The target is a CueP family metal-binding protein from Shewanella, possibly one domain of it, and the binder is a nanobody, numbered sequentially along its chain.

Target sequence: MLKIISLSLMLTLIISTHADANTTLTQAQEFQSLNHIEAVEQARKWYKNNQNIKVQITSKEISASFSDGSHSSVEIPYDTFFVSIAPWINTTHPCTNHVPTGCTGELINKDMHLVIKDAESGKTIKNEKINTGNDGFIDLWLPRNKTLNVSIHYGSNTEIYLEAKETISTHTGERTCITSMKFKTKNEVRADPNGMDHKAHQ

Starting nanobody: QVQLVESGGGLVQPGGSLRLSCAASRSVSSFQYVGWYRQAPGKERESVASHITGLSPYYADSVKGRFTISRDNAKNTVYLQMNSLKPEDTAVYYCTTVLDLSDPPSWGQGTQVTVSS

Predicted structure:
Amino acid sequence: MLKIISLSLMLTLIISTHADANTTLTQAQEFQSLNHIEAVEQARKWYKNNQNIKVQITSKEISASFSDGSHSSVEIPYDTFFVSIAPWINTTHPCTNHVPTGCTGELINKDMHLVIKDAESGKTIKNEKINTGNDGFIDLWLPRNKTLNVSIHYGSNTEIYLEAKETISTHTGERTCITSMKFKTKNEVRADPNGMDHKAHQ
Amino acid sequence: QVQLVESGGGLVQPGGSLRLSCAASRSVSSFQYVGWYRQAPGKERESVASHITGLSPYYADSVKGRFTISRDNAKNTVYLQMNSLKPEDTAVYYCTTVLDLSDPPSWGQGTQVTVSS
Repeated sequence: MLKIISLSLMLTLIISTHADANTTLTQAQEFQSLNHIEAVEQARKWYKNNQNIKVQITSKEISASFSDGSHSSVEIPYDTFFVSIAPWINTTHPCTNHVPTGCTGELINKDMHLVIKDAESGKTIKNEKINTGNDGFIDLWLPRNKTLNVSIHYGSNTEIYLEAKETISTHTGERTCITSMKFKTKNEVRADPNGMDHKAHQ
Repeated sequence: QVQLVESGGGLVQPGGSLRLSCAASRSVSSFQYVGWYRQAPGKERESVASHITGLSPYYADSVKGRFTISRDNAKNTVYLQMNSLKPEDTAVYYCTTVLDLSDPPSWGQGTQVTVSS
């Protein structure tokens, strides 16, 4: 959001006066005016809302339905792909197109480590700490037309942690919701009694 | 950090059984991870058995079929049932837990198990 200039005050106020003498923007009109990043952010604020707002995200667009029966959508640029991932231990649900207003992941507000690599080149796309948020999902904007290897680590200790791996596609028409990433134990977690003395072990 | 106190170790003959207990200072149902490690003299500490809530228990190959990890929520205790004990099971056994996998683990002080004639 931002292109705030010395004239920002006058530009924001004038935009709304010329055609709306006695009307205000509907929720559908306000949503349609957002870019794709802002639209997902707004949809996330409507998580489990009591206004009967539903948002669905496909590879091409972010679509919203409102309680008055109105609809609007925001297009996703041709070079970027939205995907949302809910890694899990015990339970999950089938999901093809992400519904940020209603989809709930098991692991809420958990810190994790995310690594994404291009499956063909091995180049690292992301390597960062992330949080699953209030809905248990990790929202990502990724390059389109790629096959990507996703790895998520859950646990702050190198000896006791969980790992989930998946290969995903960001080609047009592919799913925007990933619920196939089940955590597995690293079955062999051993403390090395000489680990502090084994500096060459890296 | 959670306080952990192991007990139930001792001297036992080969083929015998012991049950180790790990008393916790808070509810064991709240732990995402519970585990038992052991360390023999001159050896690295190794994982023996563990359980992450929602997954199958893990057992080291050397103890599969002989050892069983369990939790007793009413007693706030984690157990290691050790059957068919062998001299190679001789070690100090440590209990460890994690409330949330994002947290560092808590460790007990250990209990000695000795398997000999």

The site combines the target's strand residues Y154 and L162 with loop residues including I89, K110, S156 and I160, and a helical stretch at N187. The nanobody meets it with all three CDRs. Every structure and outcome here is a prediction, with no affinity measurement behind it. Each design is compared with its parent, the best design up to that point.

## Design 1: D100I and L101Q

For the D100I and L101Q variant, predicted affinity falls relative to the parent. In the parent's CDR3, D100 forms a salt bridge with target K110 and a hydrogen bond with Y154, while L101 rests against target Y154 and L162 and pairs backbone to backbone with S156. The variant cannot be placed reliably. Either the lost charge or the polar amide on a hydrophobic surface could be responsible.

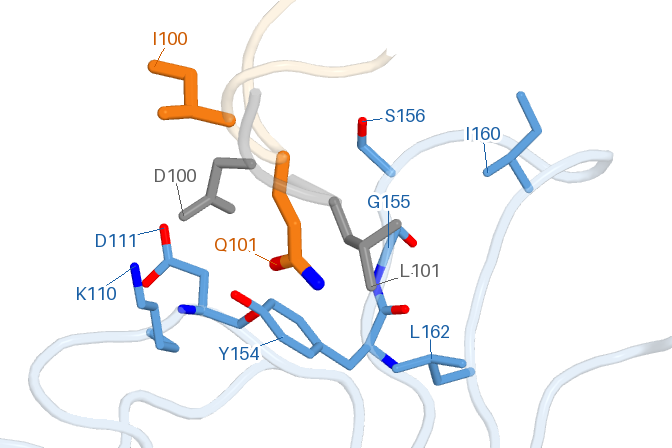
L101Q and D100I laid onto the parent's pose near target K110, Y154 and L162, with old side chains gray, new ones orange and target residues blue. The close-ups each come from a single predicted structure, whose polar contacts are dashed; the discussion ignores those that don't recur across predictions.

## Design 2: G54K

When G54K is applied, binding should weaken. G54, in CDR2, only grazes target I89 and N90, yet with lysine the docking becomes uncertain. Such light contact explains little; perhaps the loop needs glycine's flexibility or small size.

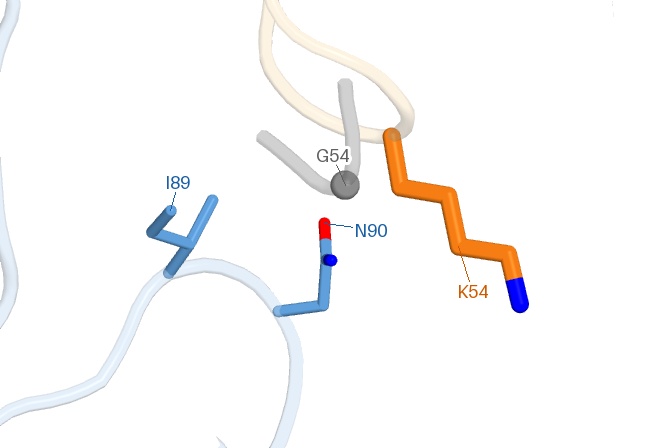
G54K beside target I89 and N90.

## Design 3: I52K, G54D and L55E

Given I52K, G54D and L55E, modelled binding drops. The binder's I52 and L55 lie against target L162 and I89 in the parent, and the variant finds no dependable orientation. Charges are probably poor partners for these aliphatic residues, though the glycine is lost too.

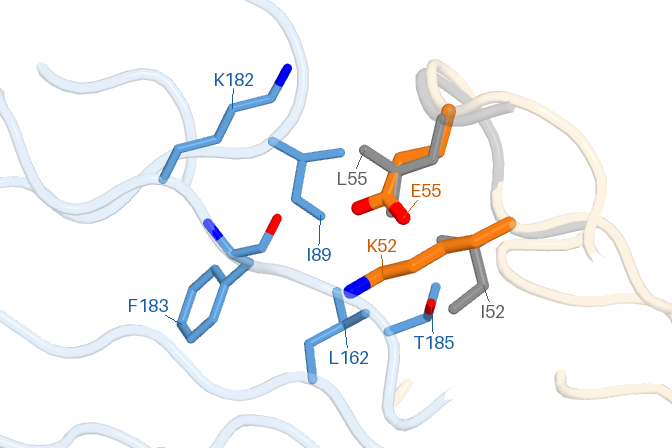
I52K and L55E overlaid on the parent's pose near target I89 and L162.

## Design 4: G54H and P104Y

With G54H and P104Y, computed affinity falls. Both original residues are marginal contacts, G54 at target I89 and N90 and CDR3's P104 at target S156. The variant's placement is unresolved. Glycine and proline both shape backbones, so altered loop conformation is a plausible cause.

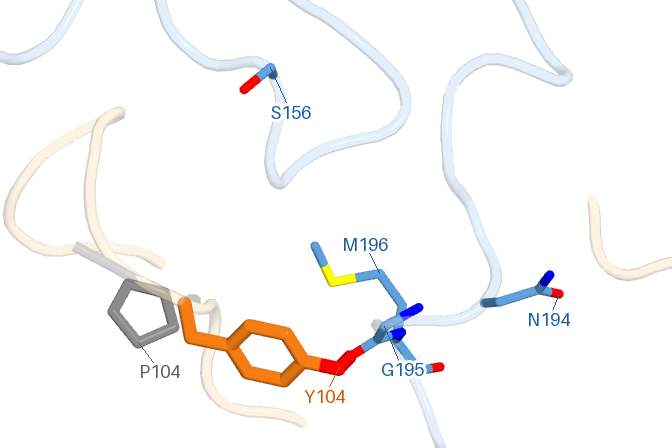
P104Y with target S156, N194, G195 and M196.

## Design 5: T53E, Y58W and L101D

When T53E, Y58W and L101D are applied, the interaction should weaken. In the parent's CDR2, T53 skims target I89 and N90, and Y58 leans on target N187 and hydrogen-bonds to its backbone. No clear binding mode emerges for the variant. A carboxylate where L101 covered target Y154 and L162 looks costly, but the edits cannot be separated.

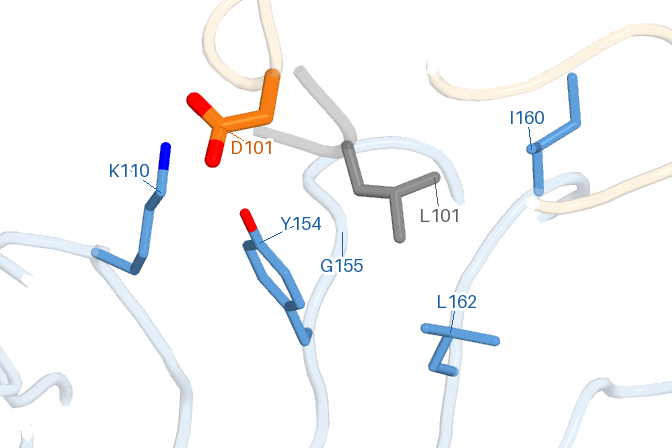
L101D superposed on the parent's pose near target Y154, I160 and L162.

## Design 6: S102G

Predicted binding, given S102G, drops. S102 in CDR3 hydrogen-bonds to target S156 through the backbone, a bond glycine could in principle keep, yet the complex is no longer well defined. Removing the side chain may leave the loop too mobile.

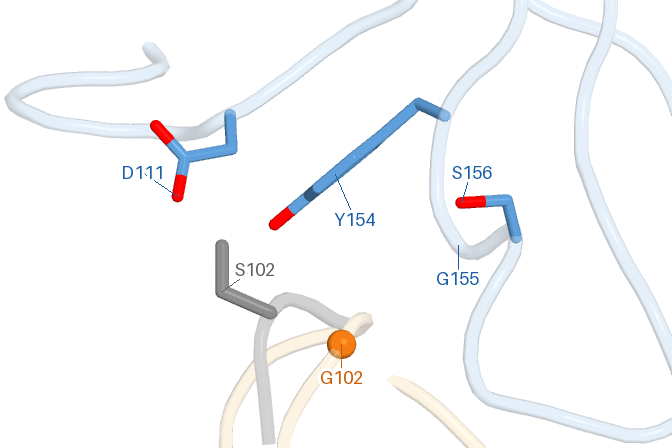
S102G near target D111, Y154, G155 and S156.

## Design 7: I52L, D100E and L101F

For the I52L, D100E and L101F variant, expected affinity falls. These edits preserve the chemistry facing target L162, K110 and Y154, but the model cannot settle on an arrangement. Shape and reach evidently matter somewhere among the three, as hydrophobicity and charge alone do not suffice.

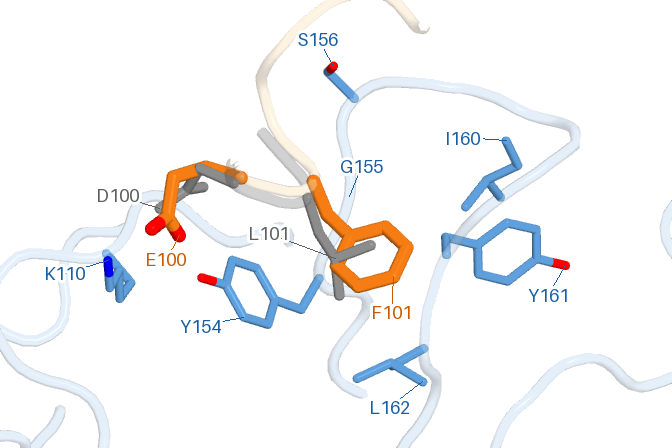
L101F and D100E laid onto the parent's pose near target K110, Y154 and L162.

## Design 8: L55E

When L55E is applied alone, binding should weaken. The leucine's contact with target I89 gives way to an uncertain docking. A carboxylate probably suits this nonpolar neighbor poorly, and the edit may have contributed to the loss in design 3.

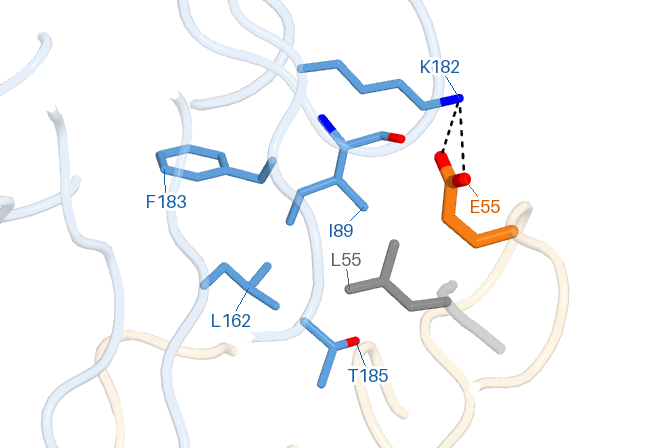
L55E with target I89, L162 and T185.

## Design 9: Y58D

Given Y58D, predicted binding rises sharply. The tyrosine hydrogen-bonded to the backbone of target N187; the aspartate still sits against N187 but bonds to target T185, and the whole nanobody shifts. A small acceptor seems to suit this polar edge better than a bulky ring, perhaps by allowing that new seating. This design becomes the parent.

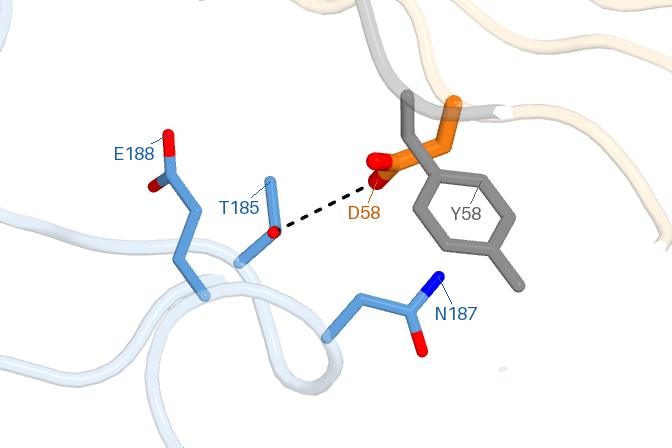
Y58D beside target T185, N187 and E188.

## Design 10: L55V, S102V and P105L

For the L55V, S102V and P105L variant, computed affinity rises. V55 lies against target T185, where leucine touched I89. V102 keeps the backbone bond to target S156 and adds packing against D111, Y154 and G155. In CDR3, L105 settles onto target I160, which the proline only brushed in the shifted pose, and the binder's I52 now reaches I160 too. Broader nonpolar contact probably explains the gain, though no single edit can take the credit. All three carry forward.

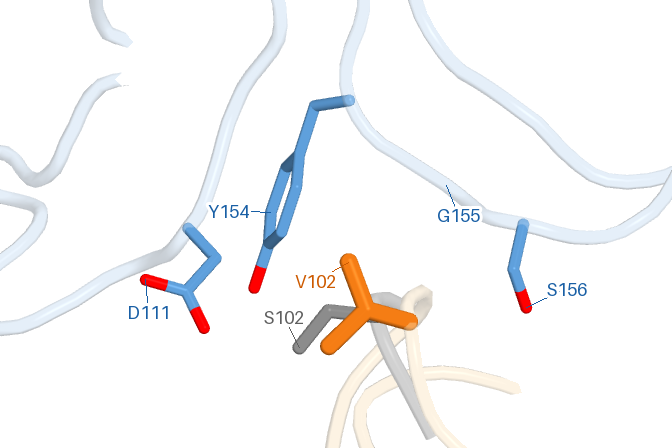
S102V against target D111, Y154, G155 and S156.

## Design 11: Y33R, L101Q and L105M

When Y33R, L101Q and L105M are applied, binding should weaken greatly. CDR1's Y33 and L105 both cover target I160 in the parent, while L101 covers Y154 and L162. The variant has no trustworthy placement, plausibly because arginine and glutamine bring polar groups into this hydrophobic patch.

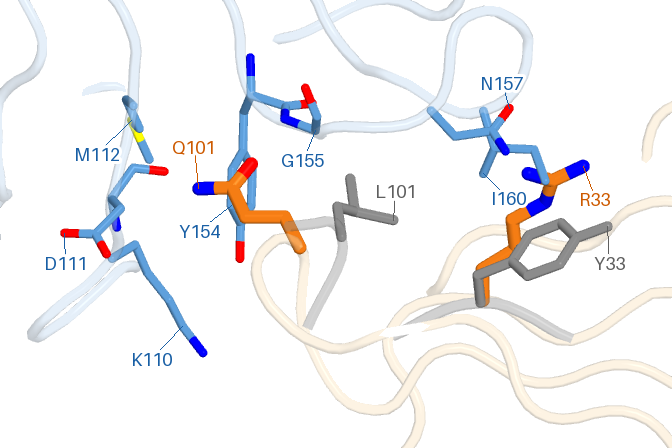
L101Q and Y33R overlaid on the parent's pose near target Y154, N157 and I160.

## Design 12: D58E and V98A

Modelled binding, given D58E and V98A, rises. In the current parent, D58 touches and hydrogen-bonds to target N187; the longer glutamate does both with T185 as well as N187, while V55 loses its contact with T185. CDR3's V98, which began against target I160, no longer holds a stable contact, and neither does alanine. The glutamate's reach is the likelier explanation, although it is not tested alone. Both edits pass into the new parent.

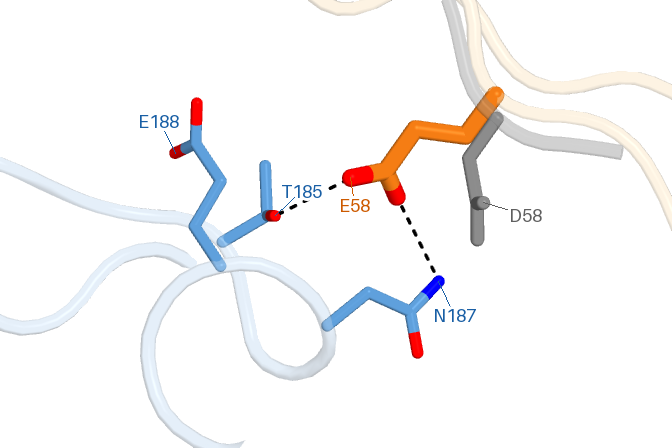
D58E beside target T185, N187 and E188.

## Design 13: D100T

For the D100T variant, predicted affinity falls steeply. Threonine gives up the salt bridge to target K110 and the hydrogen bond and packing with Y154, hardly reaching either. The binder's Y37 and V55 gain contacts with target I160 and L162, without making up the loss. This isolated edit suggests that the aspartate is an anchor.

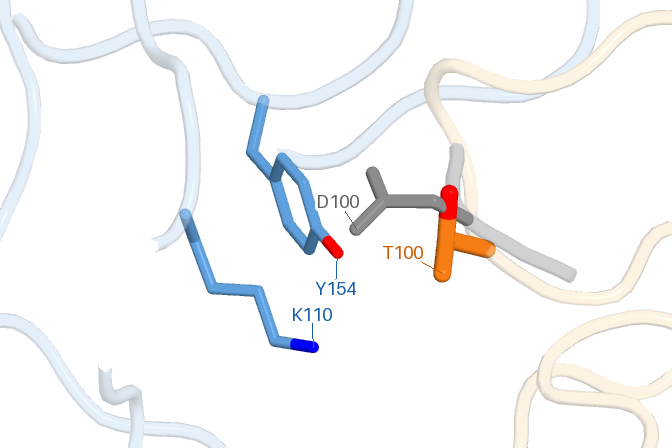
D100T with target K110 and Y154.

## Design 14: G54D, L101M and L105Y

When G54D, L101M and L105Y are applied, the interaction should weaken markedly. The edits put a charge near target I89 and N90 and replace the leucines lying on target Y154, L162 and I160. The resulting complex is poorly defined. Methionine and tyrosine may fit less snugly, but losing the glycine could also account for it.

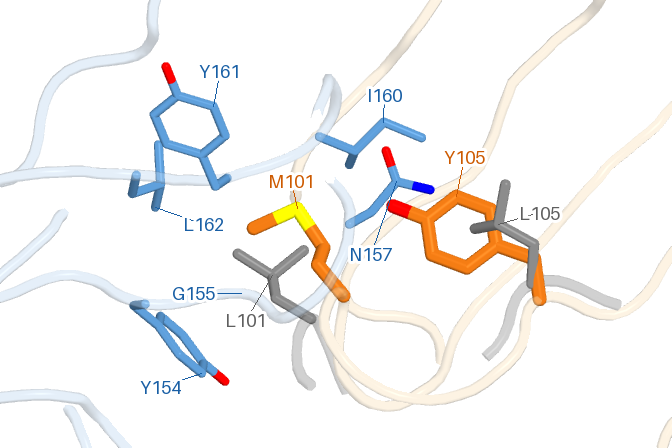
L101M and L105Y superposed on the parent's pose near target Y154, I160 and L162.

## Design 15: Y33S, D100N and L105Y

Given Y33S, D100N and L105Y, expected binding drops heavily. Two residues covering target I160 change together, and asparagine keeps aspartate's shape without its charge for target K110. No reliable docking remains. That fits a need for the salt bridge, without isolating it.

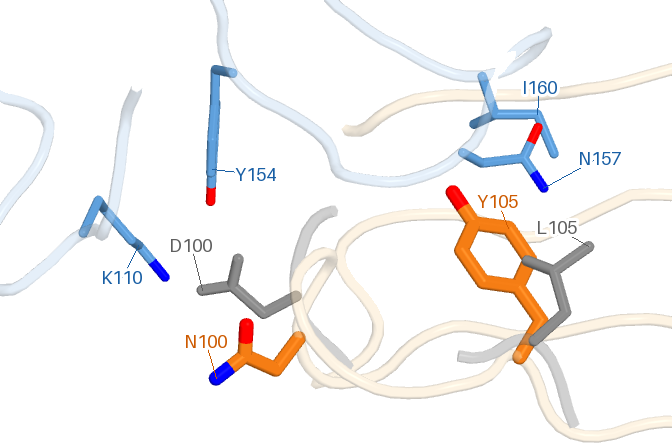
L105Y and D100N laid onto the parent's pose near target K110, Y154 and I160.

## Design 16: Y33R, T53V and D100E

For the Y33R, T53V and D100E variant, computed affinity falls substantially. T53 only grazes target I89, so the likelier causes are arginine replacing the ring on target I160 and a longer acid misfitting K110 and Y154. The variant's orientation is too uncertain to tell.

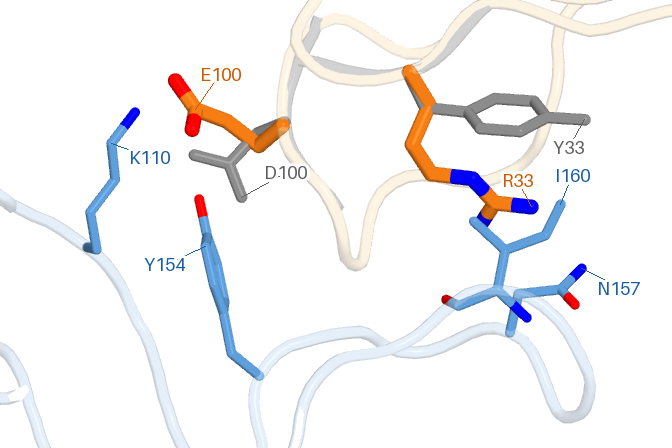
Y33R and D100E overlaid on the parent's pose near target K110, Y154 and I160.

## What the target wants

The best is design 12, carrying L55V, Y58E, V98A, S102V and P105L. It is predicted to bind far better than the starting nanobody, with a confidently modelled interface.

Final nanobody: QVQLVESGGGLVQPGGSLRLSCAASRSVSSFQYVGWYRQAPGKERESVASHITGVSPEYADSVKGRFTISRDNAKNTVYLQMNSLKPEDTAVYYCTTALDLVDPLSWGQGTQVTVSS

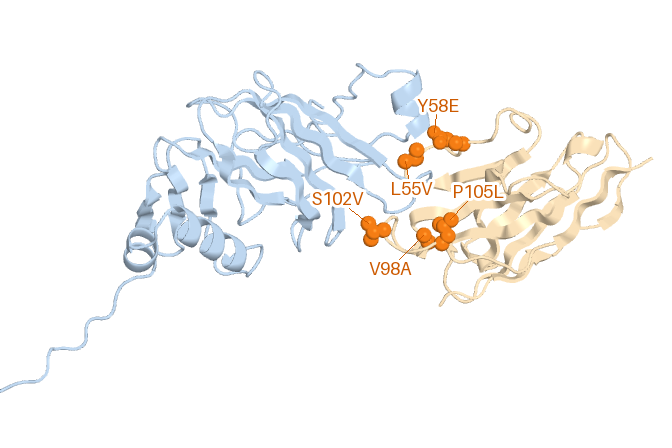
The final complex, with the target pale blue, the binder pale orange and side chains that differ from the start as orange spheres.

The predictions favor a hydrophobic center with an acid on either side. The binder's Y33, I52 and L105 cover target I160, I52 and L101 cover L162, and L101 and V102 lie on Y154 while their backbones bond to S156. At binder position 100, aspartate is preferred for target K110 and Y154; every design replacing it fares worse, even with glutamate. At position 58, an acid that hydrogen-bonds to target T185 and N187 is favored over the original tyrosine, with glutamate in the best design.

The single edits argue against lysine at 54, glutamate at 55, threonine at 100 and glycine at 102. Combined edits also suggest keeping G54 and L101 and avoiding charged or small polar replacements over the hydrophobic patch, though they do not establish each position's share.